# Side-chain swaps in an antibody Fv against a Pseudoflavonifractor DUF5344 family protein

The target is a DUF5344 family protein from Pseudoflavonifractor: MEKINVNIAALEGKIEKLMALQTECSGIEVTANTLQGSGMSIQVIHAIDDEYAQLKETMLTLLSNSIAFFQNVKSSLVEADDNAANQLN

The starting Fv, with heavy chain (HC) and light chain (LC) each numbered sequentially: VH: EVQLVESGGGLVQPGKSLKLSCEASGFTFDDYSMHWVRQAPGRGLESVAYISDNGSNTKYADAVKGRFTVSRDNAKNLLFLQMNILKSEDTAMYYCARYSFALDYWGQGTMVTVSS VL: DIQMTQSPSSLPASLGDRVTINCQASQDFYGQLNWYQQKPGKAPKLLIYYAGYLADGVPSRFSGSGSGRDSSFTISSLESEDIGSYYCQQGQKLPFTFGPGTKLEIK

This is the structural model for those sequences.
């Protein structure tokens, strides 16, 4: 009996943690304030807000790619485990 | 087998309170976040409330913020929805649902009717 | 909140037809887009998660795809048991939100 005893439940747990992290990241507001005006200090604050919004988008994309990768790994492991079970007869 | 069973629905007058319960079985309840989702008669699905696996984080739809409170008792495998200051717009079937990669298991629902 | 739309709202179709339902989100869902079937008088049932993965026990005639803000759901050959309403749902940002639904009727 082949014993690729991969803990699919542990993989699912890690994927769920990545999805929870992505959801938490999505909920972070990146607008630092609502100050109005045209002074140089206000312009710098808006520029910093723009950079944080870009960082957030980059993090969400990286998390999405990681989650997709692990979902594909999970699907392959489920298929391999099903094949091993079917061959026990 | 995973089972979710809602209870506590009924007919209630506007301005009154009602507490819904959802009993979970067949899985490790404290490993999963839970959601309340409602459906007004003839209408679509609407998220109501979310609670994290250990109960430390909650989120609410805007329509129910300040009136509804979601809670859970992990020792007893129970999820609750305390509904205060009920309005006619709250009339709906209320479902509890387990979240894994999506809302993968749903209860049968409990009907709440808010009417004079 | 992420707003969701679906088209069409109602879809009469014949047995054996290929049926496609479209869903749009107001923001990128980053793959966290799910599809549910609700038959009359019953609770919703998960069909598709993470844009394109079939839930356990779901027939292979169902499929989904999507990226960015757009997702589509397809039944390759409609069967009589597929009557019901279909909902997309974003799982990216709490509170999760559903599309308004598509009612699928056999005619």

All structures and effects on binding here are a model's presumably reasonable guesses, and none has been measured.

## Round 1: LC Q32H and G91N

With LC Q32H and G91N together, predicted binding is much weaker than for the starting design, which remains the best design so far. LC Q32 hydrogen-bonds to target Q22, while LC G91 only grazes target T23. The variant has no reliable placement on the target. Histidine may miss the hydrogen bond, or asparagine may crowd the space glycine leaves, but the two effects cannot be separated.

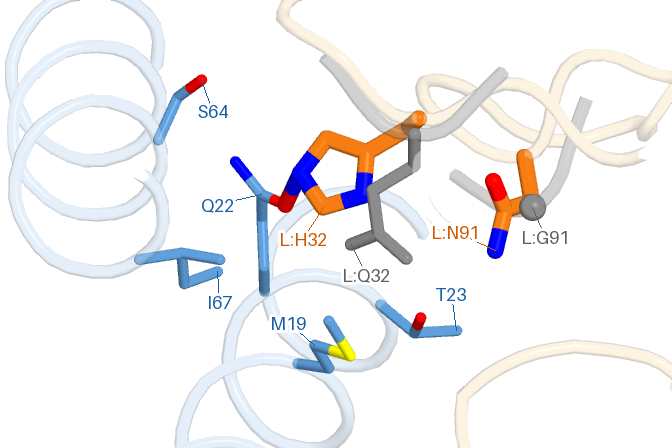
LC Q32H and G91N near target M19, Q22 and T23, with old side chains in gray, new ones in orange and target residues in blue. Here and below, any dashes link polar atoms that lie close in one sampled model; a bond that most other predictions lack is treated as absent in the text.

## Round 2: LC Y50G

LC Y50G is predicted to be severely damaging and is dropped. The tyrosine lies against target I67 and A68 and hydrogen-bonds to both the side chain and backbone of target S64. Glycine offers neither ring nor hydroxyl, which probably explains why the model cannot settle on a bound pose.

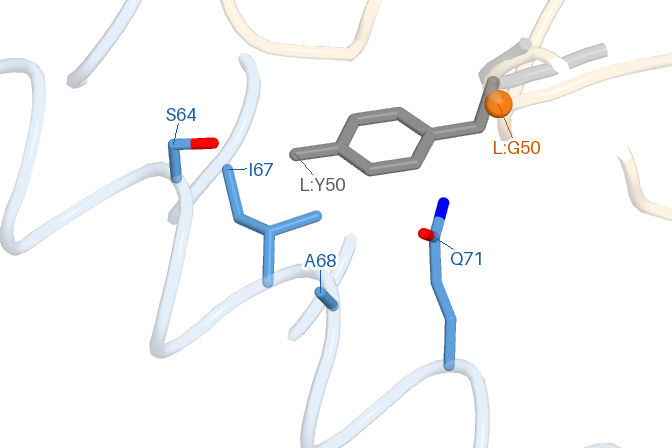
LC Y50G beside target S64, I67, A68 and Q71.

## Round 3: LC Y30R

Computed binding goes down with LC Y30R, so the tyrosine stays. Its ring rests on target L60 and T61, and its backbone hydrogen-bonds to target S64. The variant's pose is uncertain. Arginine has the same backbone to offer, but a flexible, charged side chain is presumably a poor cover for this partly nonpolar patch.

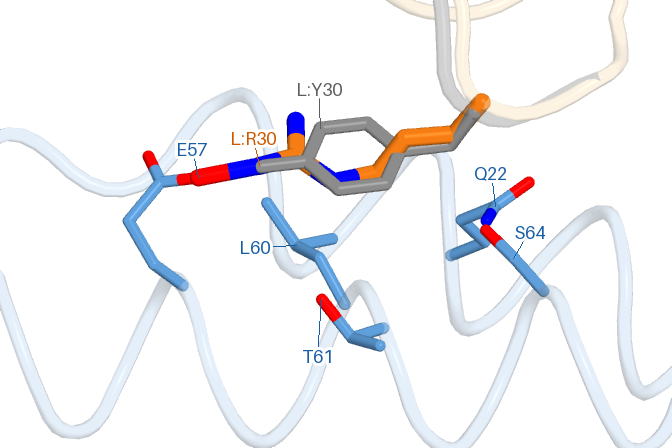
LC Y30R with target E57, L60, T61 and S64.

## Round 4: HC F101Y

HC F101Y weakens predicted binding and is set aside. The phenylalanine, in CDR-H3, nestles against target E12, I15, E16 and M19. Tyrosine adds just a hydroxyl, yet no dependable pose emerges. The site may lack room for that group, or a partner to repay its loss of water.

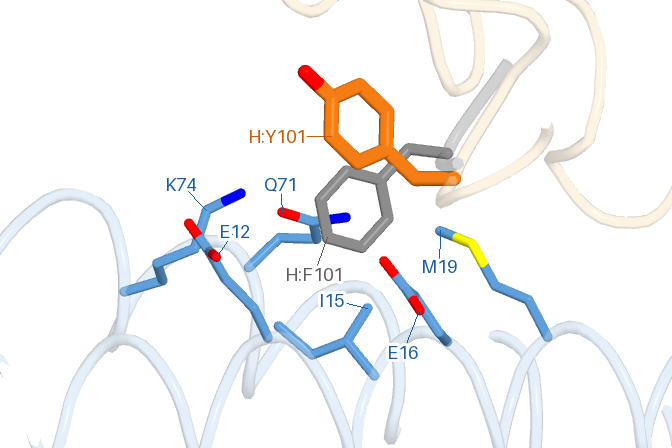
HC F101Y among target E12, I15, E16 and M19.

## Round 5: LC Q92G

The swap LC Q92G is predicted to be damaging and is not kept. The glutamine lies along target Q22 and S26 and hydrogen-bonds to the latter. With glycine the docking becomes uncertain, plausibly because CDR-L3 loses contact surface and gains flexibility.

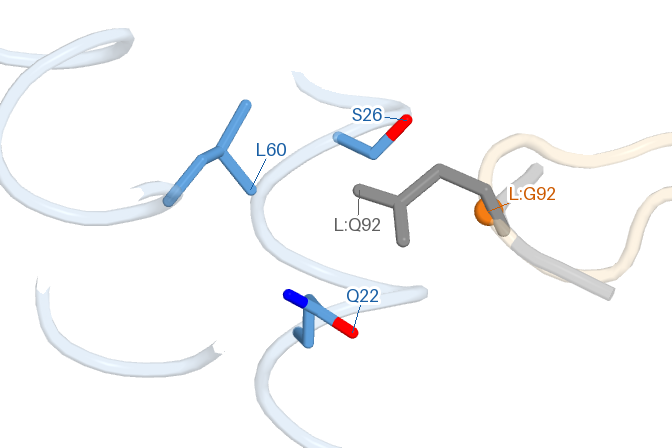
LC Q92G near target Q22, S26 and L60.

## Round 6: LC Y50W

Predicted binding is weaker with LC Y50W, and the starting design stands. Tryptophan is aromatic but broader than tyrosine, with its hydrogen-bond donor in a different place. The model finds no convincing pose, and the larger ring may not fit the tyrosine's spot against target S64, I67 and A68.

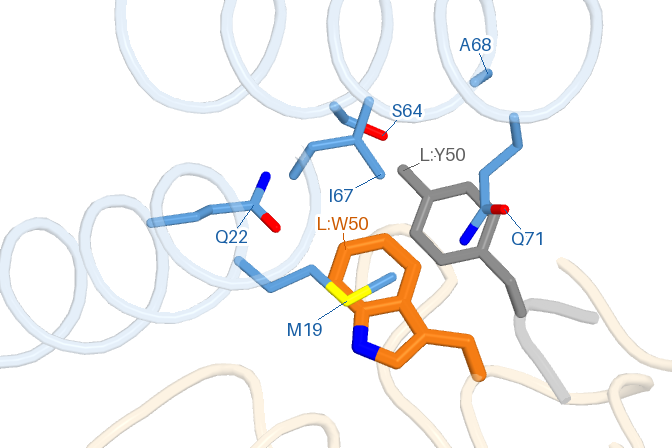
LC Y50W beside target S64, I67 and A68.

## Round 7: HC F101N and LC Y30I

Pairing HC F101N with LC Y30I sends computed binding sharply down, and both are discarded. One swap takes the ring away from target I15 and M19, the other from target L60 and T61. Small, polar asparagine and branched isoleucine seem unlikely to replace those flat surfaces, though without a trustworthy pose or separate tests the blame cannot be divided.

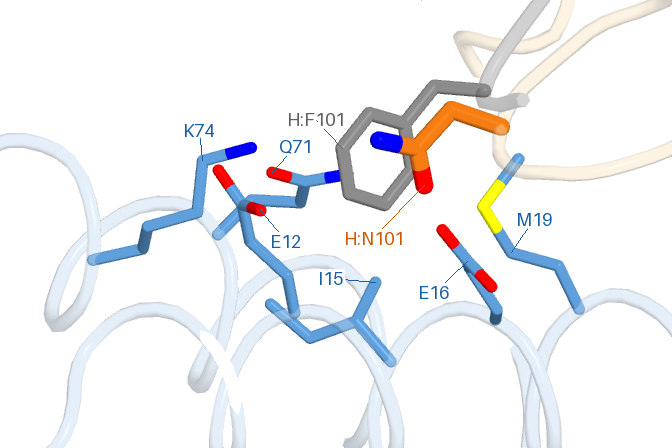
HC F101N among target E12, I15, E16 and M19.

## Round 8: HC F101Y and LC Y53V

HC F101Y combined with LC Y53V is predicted to be very damaging, so neither is retained. LC Y53 leans on target Q71 and hydrogen-bonds to target N72, a bond that valine's side chain cannot make. The complex is again poorly defined. Since HC F101Y alone costs less, losing LC Y53 probably adds to the harm.

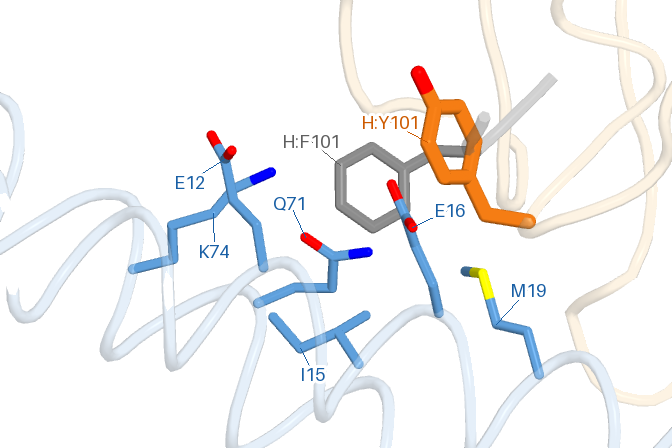
HC F101Y with target E12, I15, E16, M19 and K74.

## Round 9: LC Y50F and K93H

LC Y50F and K93H are predicted to be tolerated, with no clear gain, so the starting design is still the best so far. LC F50 gives up the hydrogen bonds to target S64 but stays against S64, I67 and A68. LC H93 touches target S26 as the lysine did. New hydrogen bonds link the LC Y30 backbone to target Q22, and LC Q32 to the target M19 backbone.

Those gains may offset a loss. Still, alongside glycine and tryptophan, the result suggests that a ring of the right size matters more at LC 50 than the hydroxyl.

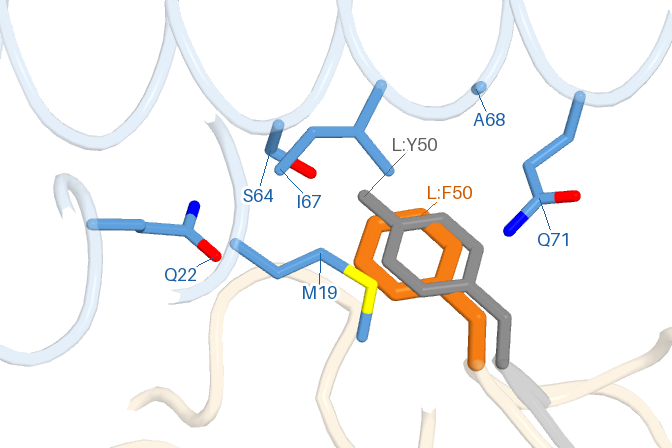
LC Y50F beside target S64, I67 and A68.

## Round 10: HC S100G

HC S100G is predicted to be advantageous and gives a new best design so far. The serine's hydrogen bond to target E16 disappears, and glycine only brushes that residue. Elsewhere, LC K93 forms a salt bridge with target E29, and LC F96 comes to rest on target T23. The local contacts do not explain the gain, but glycine may let CDR-H3 relax so that the whole Fv seats better.

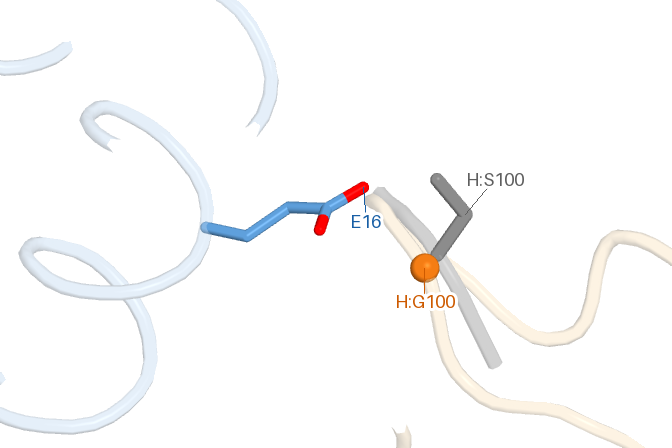
HC S100G next to target E16.

## Round 11: LC Q32R

On this new background, LC Q32R makes predicted binding far weaker and is not adopted. The glutamine sits against target M19 and hydrogen-bonds to target Q22. Arginine is longer and charged, and may be hard to accommodate among the present neighbors, but the pose is too uncertain to tell.

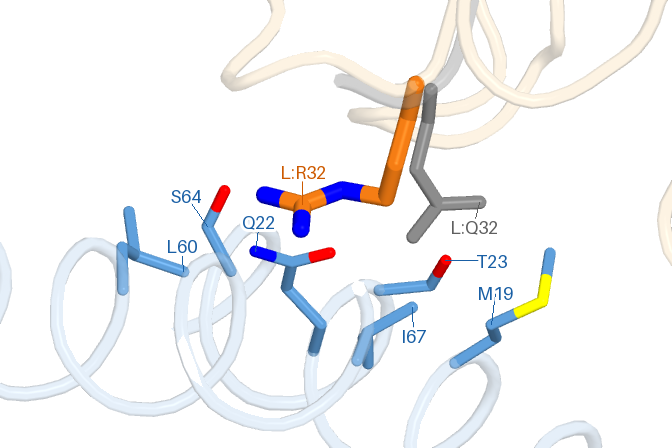
LC Q32R, laid onto the earlier design's pose, near target M19, Q22 and T23.

## Round 12: HC Y32K

Computed binding goes up with HC Y32K, which joins HC S100G in the best design so far. The CDR-H1 tyrosine makes only glancing contact with target E16, whereas lysine forms a salt bridge to it. The likely benefit is a charged partner for the carboxylate that lost its serine hydrogen bond in round 10.

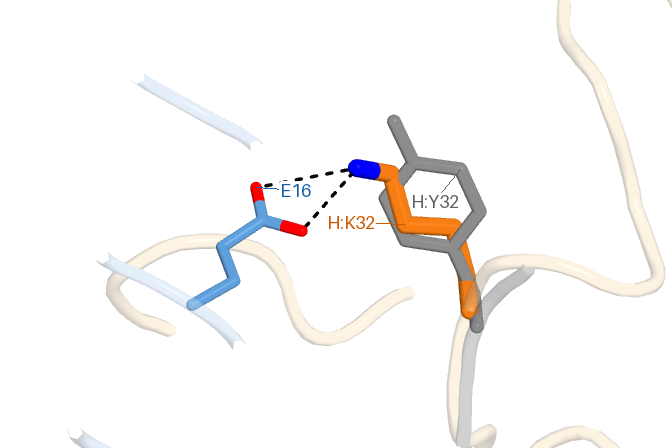
HC Y32K next to target E16.

## Round 13: LC Q32R and Q92L

Predicted binding is stronger with LC Q32R and Q92L, and both are carried forward. LC R32 keeps the contact with target M19 and the hydrogen bond to target Q22. It also lies along Q22 and hydrogen-bonds to target T23 and the M19 backbone. LC L92 preserves the packing against target Q22 and S26 and the backbone hydrogen bond to T23, and now bonds to S26 through its backbone.

Nearby, the LC Y30 backbone gains a hydrogen bond to target Q22, and LC Y53 gains one to the target A68 backbone. LC Y30 stops packing against target S64, as does LC K93 against target S26. The contrast with round 11 suggests that arginine depends on its context, which now includes both LC L92 and HC K32.

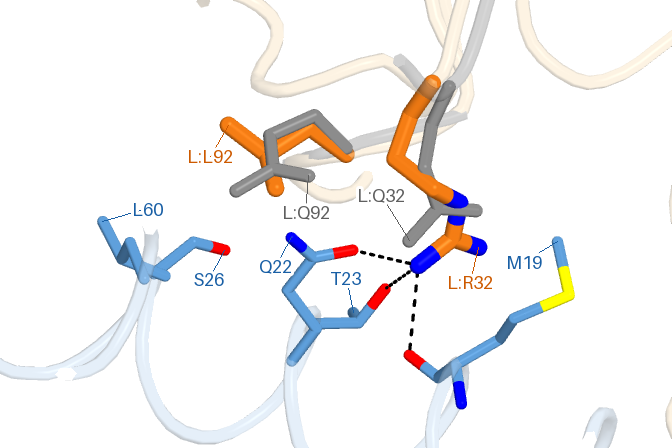
LC Q32R and Q92L with target M19, Q22, T23 and S26.

## Round 14: LC L92G

LC L92G brings computed binding steeply down, so leucine stays. Glycine keeps only a faint contact with target S26, losing the packing against target Q22 and the backbone hydrogen bonds. The neighbors loosen too: LC R32 no longer lies along Q22, and LC Y30 loses its bond to Q22 and its contact with target T61. The side chain at LC 92 appears to brace this whole cluster.

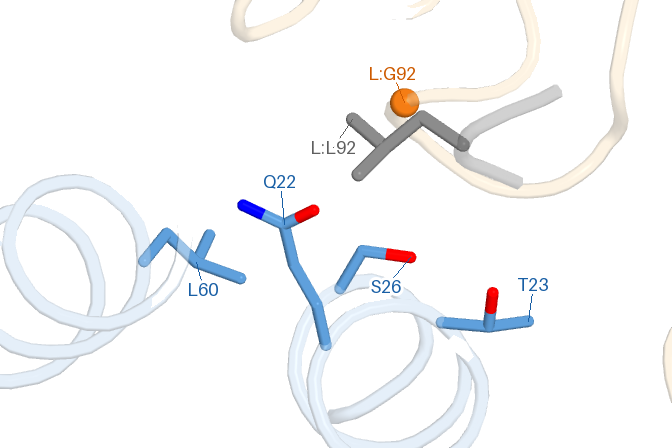
LC L92G near target Q22, T23 and S26.

## Round 15: LC Y49F and F96I

Predicted binding is essentially unchanged by LC Y49F and F96I, and the pair is not carried forward. At framework position LC 49, a hydrogen bond to target K74 gives way to ring contact with target Q71. LC I96 makes no lasting contact, where phenylalanine reached target T23. Meanwhile LC Y50 meets target M19, the LC G91 backbone bonds to target T23, and LC K93 returns to target S26. These gains may balance the losses.

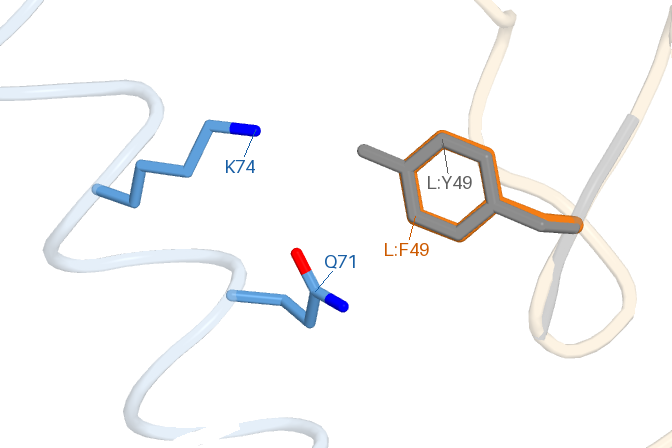
LC Y49F beside target Q71 and K74.

## Round 16: LC R32Y and Y53G

Together, LC R32Y and Y53G are predicted to be damaging and are left behind. LC Y32 still touches target M19 but makes none of arginine's hydrogen bonds. LC G53 skims target Q71 and loses the bonds to target N72 and the A68 backbone. LC Y49 and Y50 pick up contact with target M19, and Y50 trades its hydrogen bonds to target S64 and contact with A68 for a bond to target Q22. Either swap could drive this rearrangement.

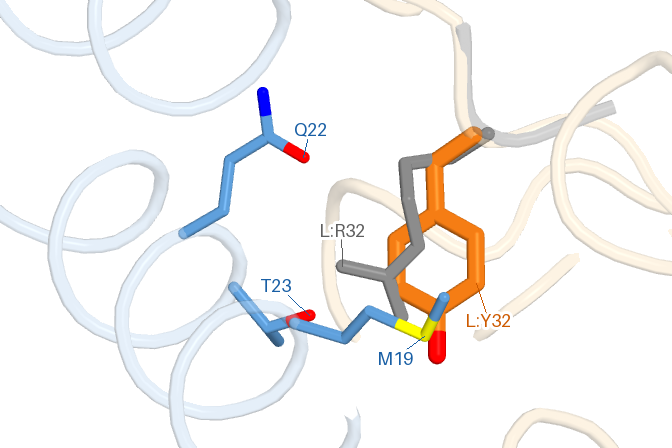
LC R32Y with target M19, Q22 and T23.

## Round 17: LC L92Q

Reverting with LC L92Q gives weaker predicted binding, so leucine is retained. Glutamine still lies against target Q22 and S26 and keeps the backbone hydrogen bond to target T23, while its side chain takes over the bond to S26. Such similar contacts do not readily explain the difference, though leucine may be cheaper to bury. This single swap does show that leucine contributes in the presence of LC R32.

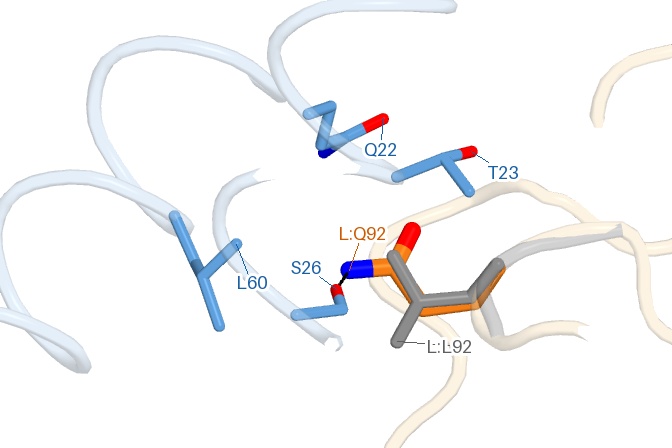
LC L92Q near target Q22, T23 and S26.

## Round 18: HC Y99G and LC R32Q

With HC Y99G and LC R32Q, computed binding goes down a long way, and neither is kept. LC Q32 retains the hydrogen bonds to target Q22, T23 and the M19 backbone, but not arginine's packing. HC 99 has no persistent target contact as either residue, yet HC F101 loses target E12 and I15. LC Y49 and Y50 pick up target M19, and Y50 exchanges its bond to the target S64 backbone for one to Q22. HC Y99 may support CDR-H3 from within, although the paired swap leaves that unproven.

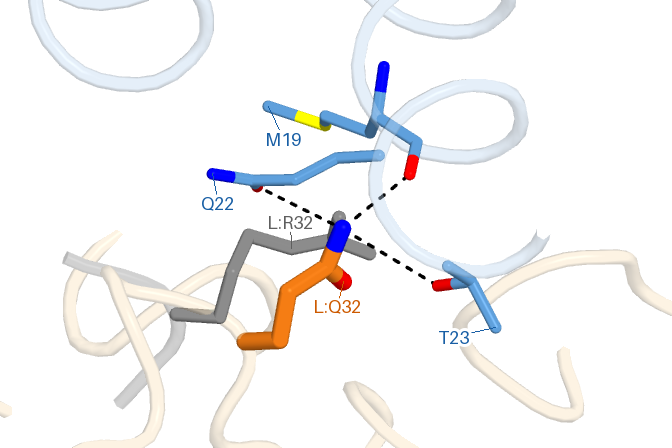
LC R32Q with target M19, Q22 and T23.

## The final design and what the target favors

The best design overall comes from round 13 and carries HC Y32K, HC S100G, LC Q32R and LC Q92L. Its predicted binding is much stronger than that of the start, with moderate confidence in the modelled interface.

Its sequence is: VH: EVQLVESGGGLVQPGKSLKLSCEASGFTFDDKSMHWVRQAPGRGLESVAYISDNGSNTKYADAVKGRFTVSRDNAKNLLFLQMNILKSEDTAMYYCARYGFALDYWGQGTMVTVSS VL: DIQMTQSPSSLPASLGDRVTINCQASQDFYGRLNWYQQKPGKAPKLLIYYAGYLADGVPSRFSGSGSGRDSSFTISSLESEDIGSYYCQQGLKLPFTFGPGTKLEIK

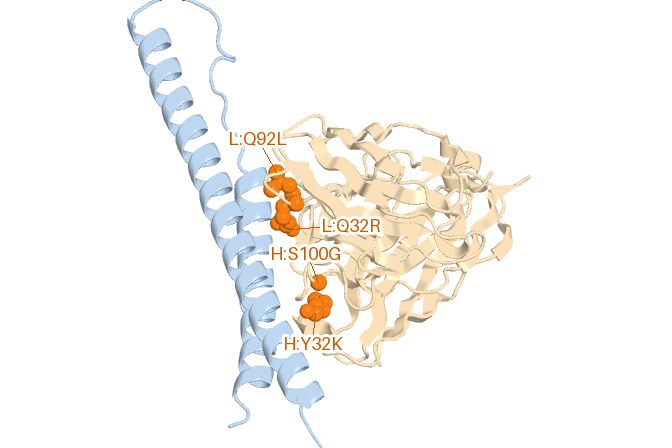
The whole final complex, with the target in pale blue, the Fv in pale orange and the side chains that differ from the start as orange spheres.

The predictions favor aromatic rings laid against the target's helices. These are phenylalanine at HC 101 for target I15 and M19, tyrosine at LC 30 for target L60 and T61, and tyrosine or possibly phenylalanine at LC 50 for target I67 and A68. Tyrosine at LC 53 also looks worth keeping for target Q71 and N72, although it is only ever changed in pairs.

For target E16, the predictions favor lysine at HC 32, with glycine at nearby HC 100. Around target M19, Q22, T23 and S26, they favor leucine at LC 92 with arginine at LC 32, provided the arginine comes with the other retained swaps. LC 49, 93 and 96 appear more forgiving.

They argue against glycine at LC 50 or 92, tryptophan at LC 50, arginine at LC 30 and even an added hydroxyl at HC 101. Overall, this target is predicted to prefer closely fitting rings and nonpolar side chains, backed by well-placed hydrogen bonds and a positive charge beside its E16.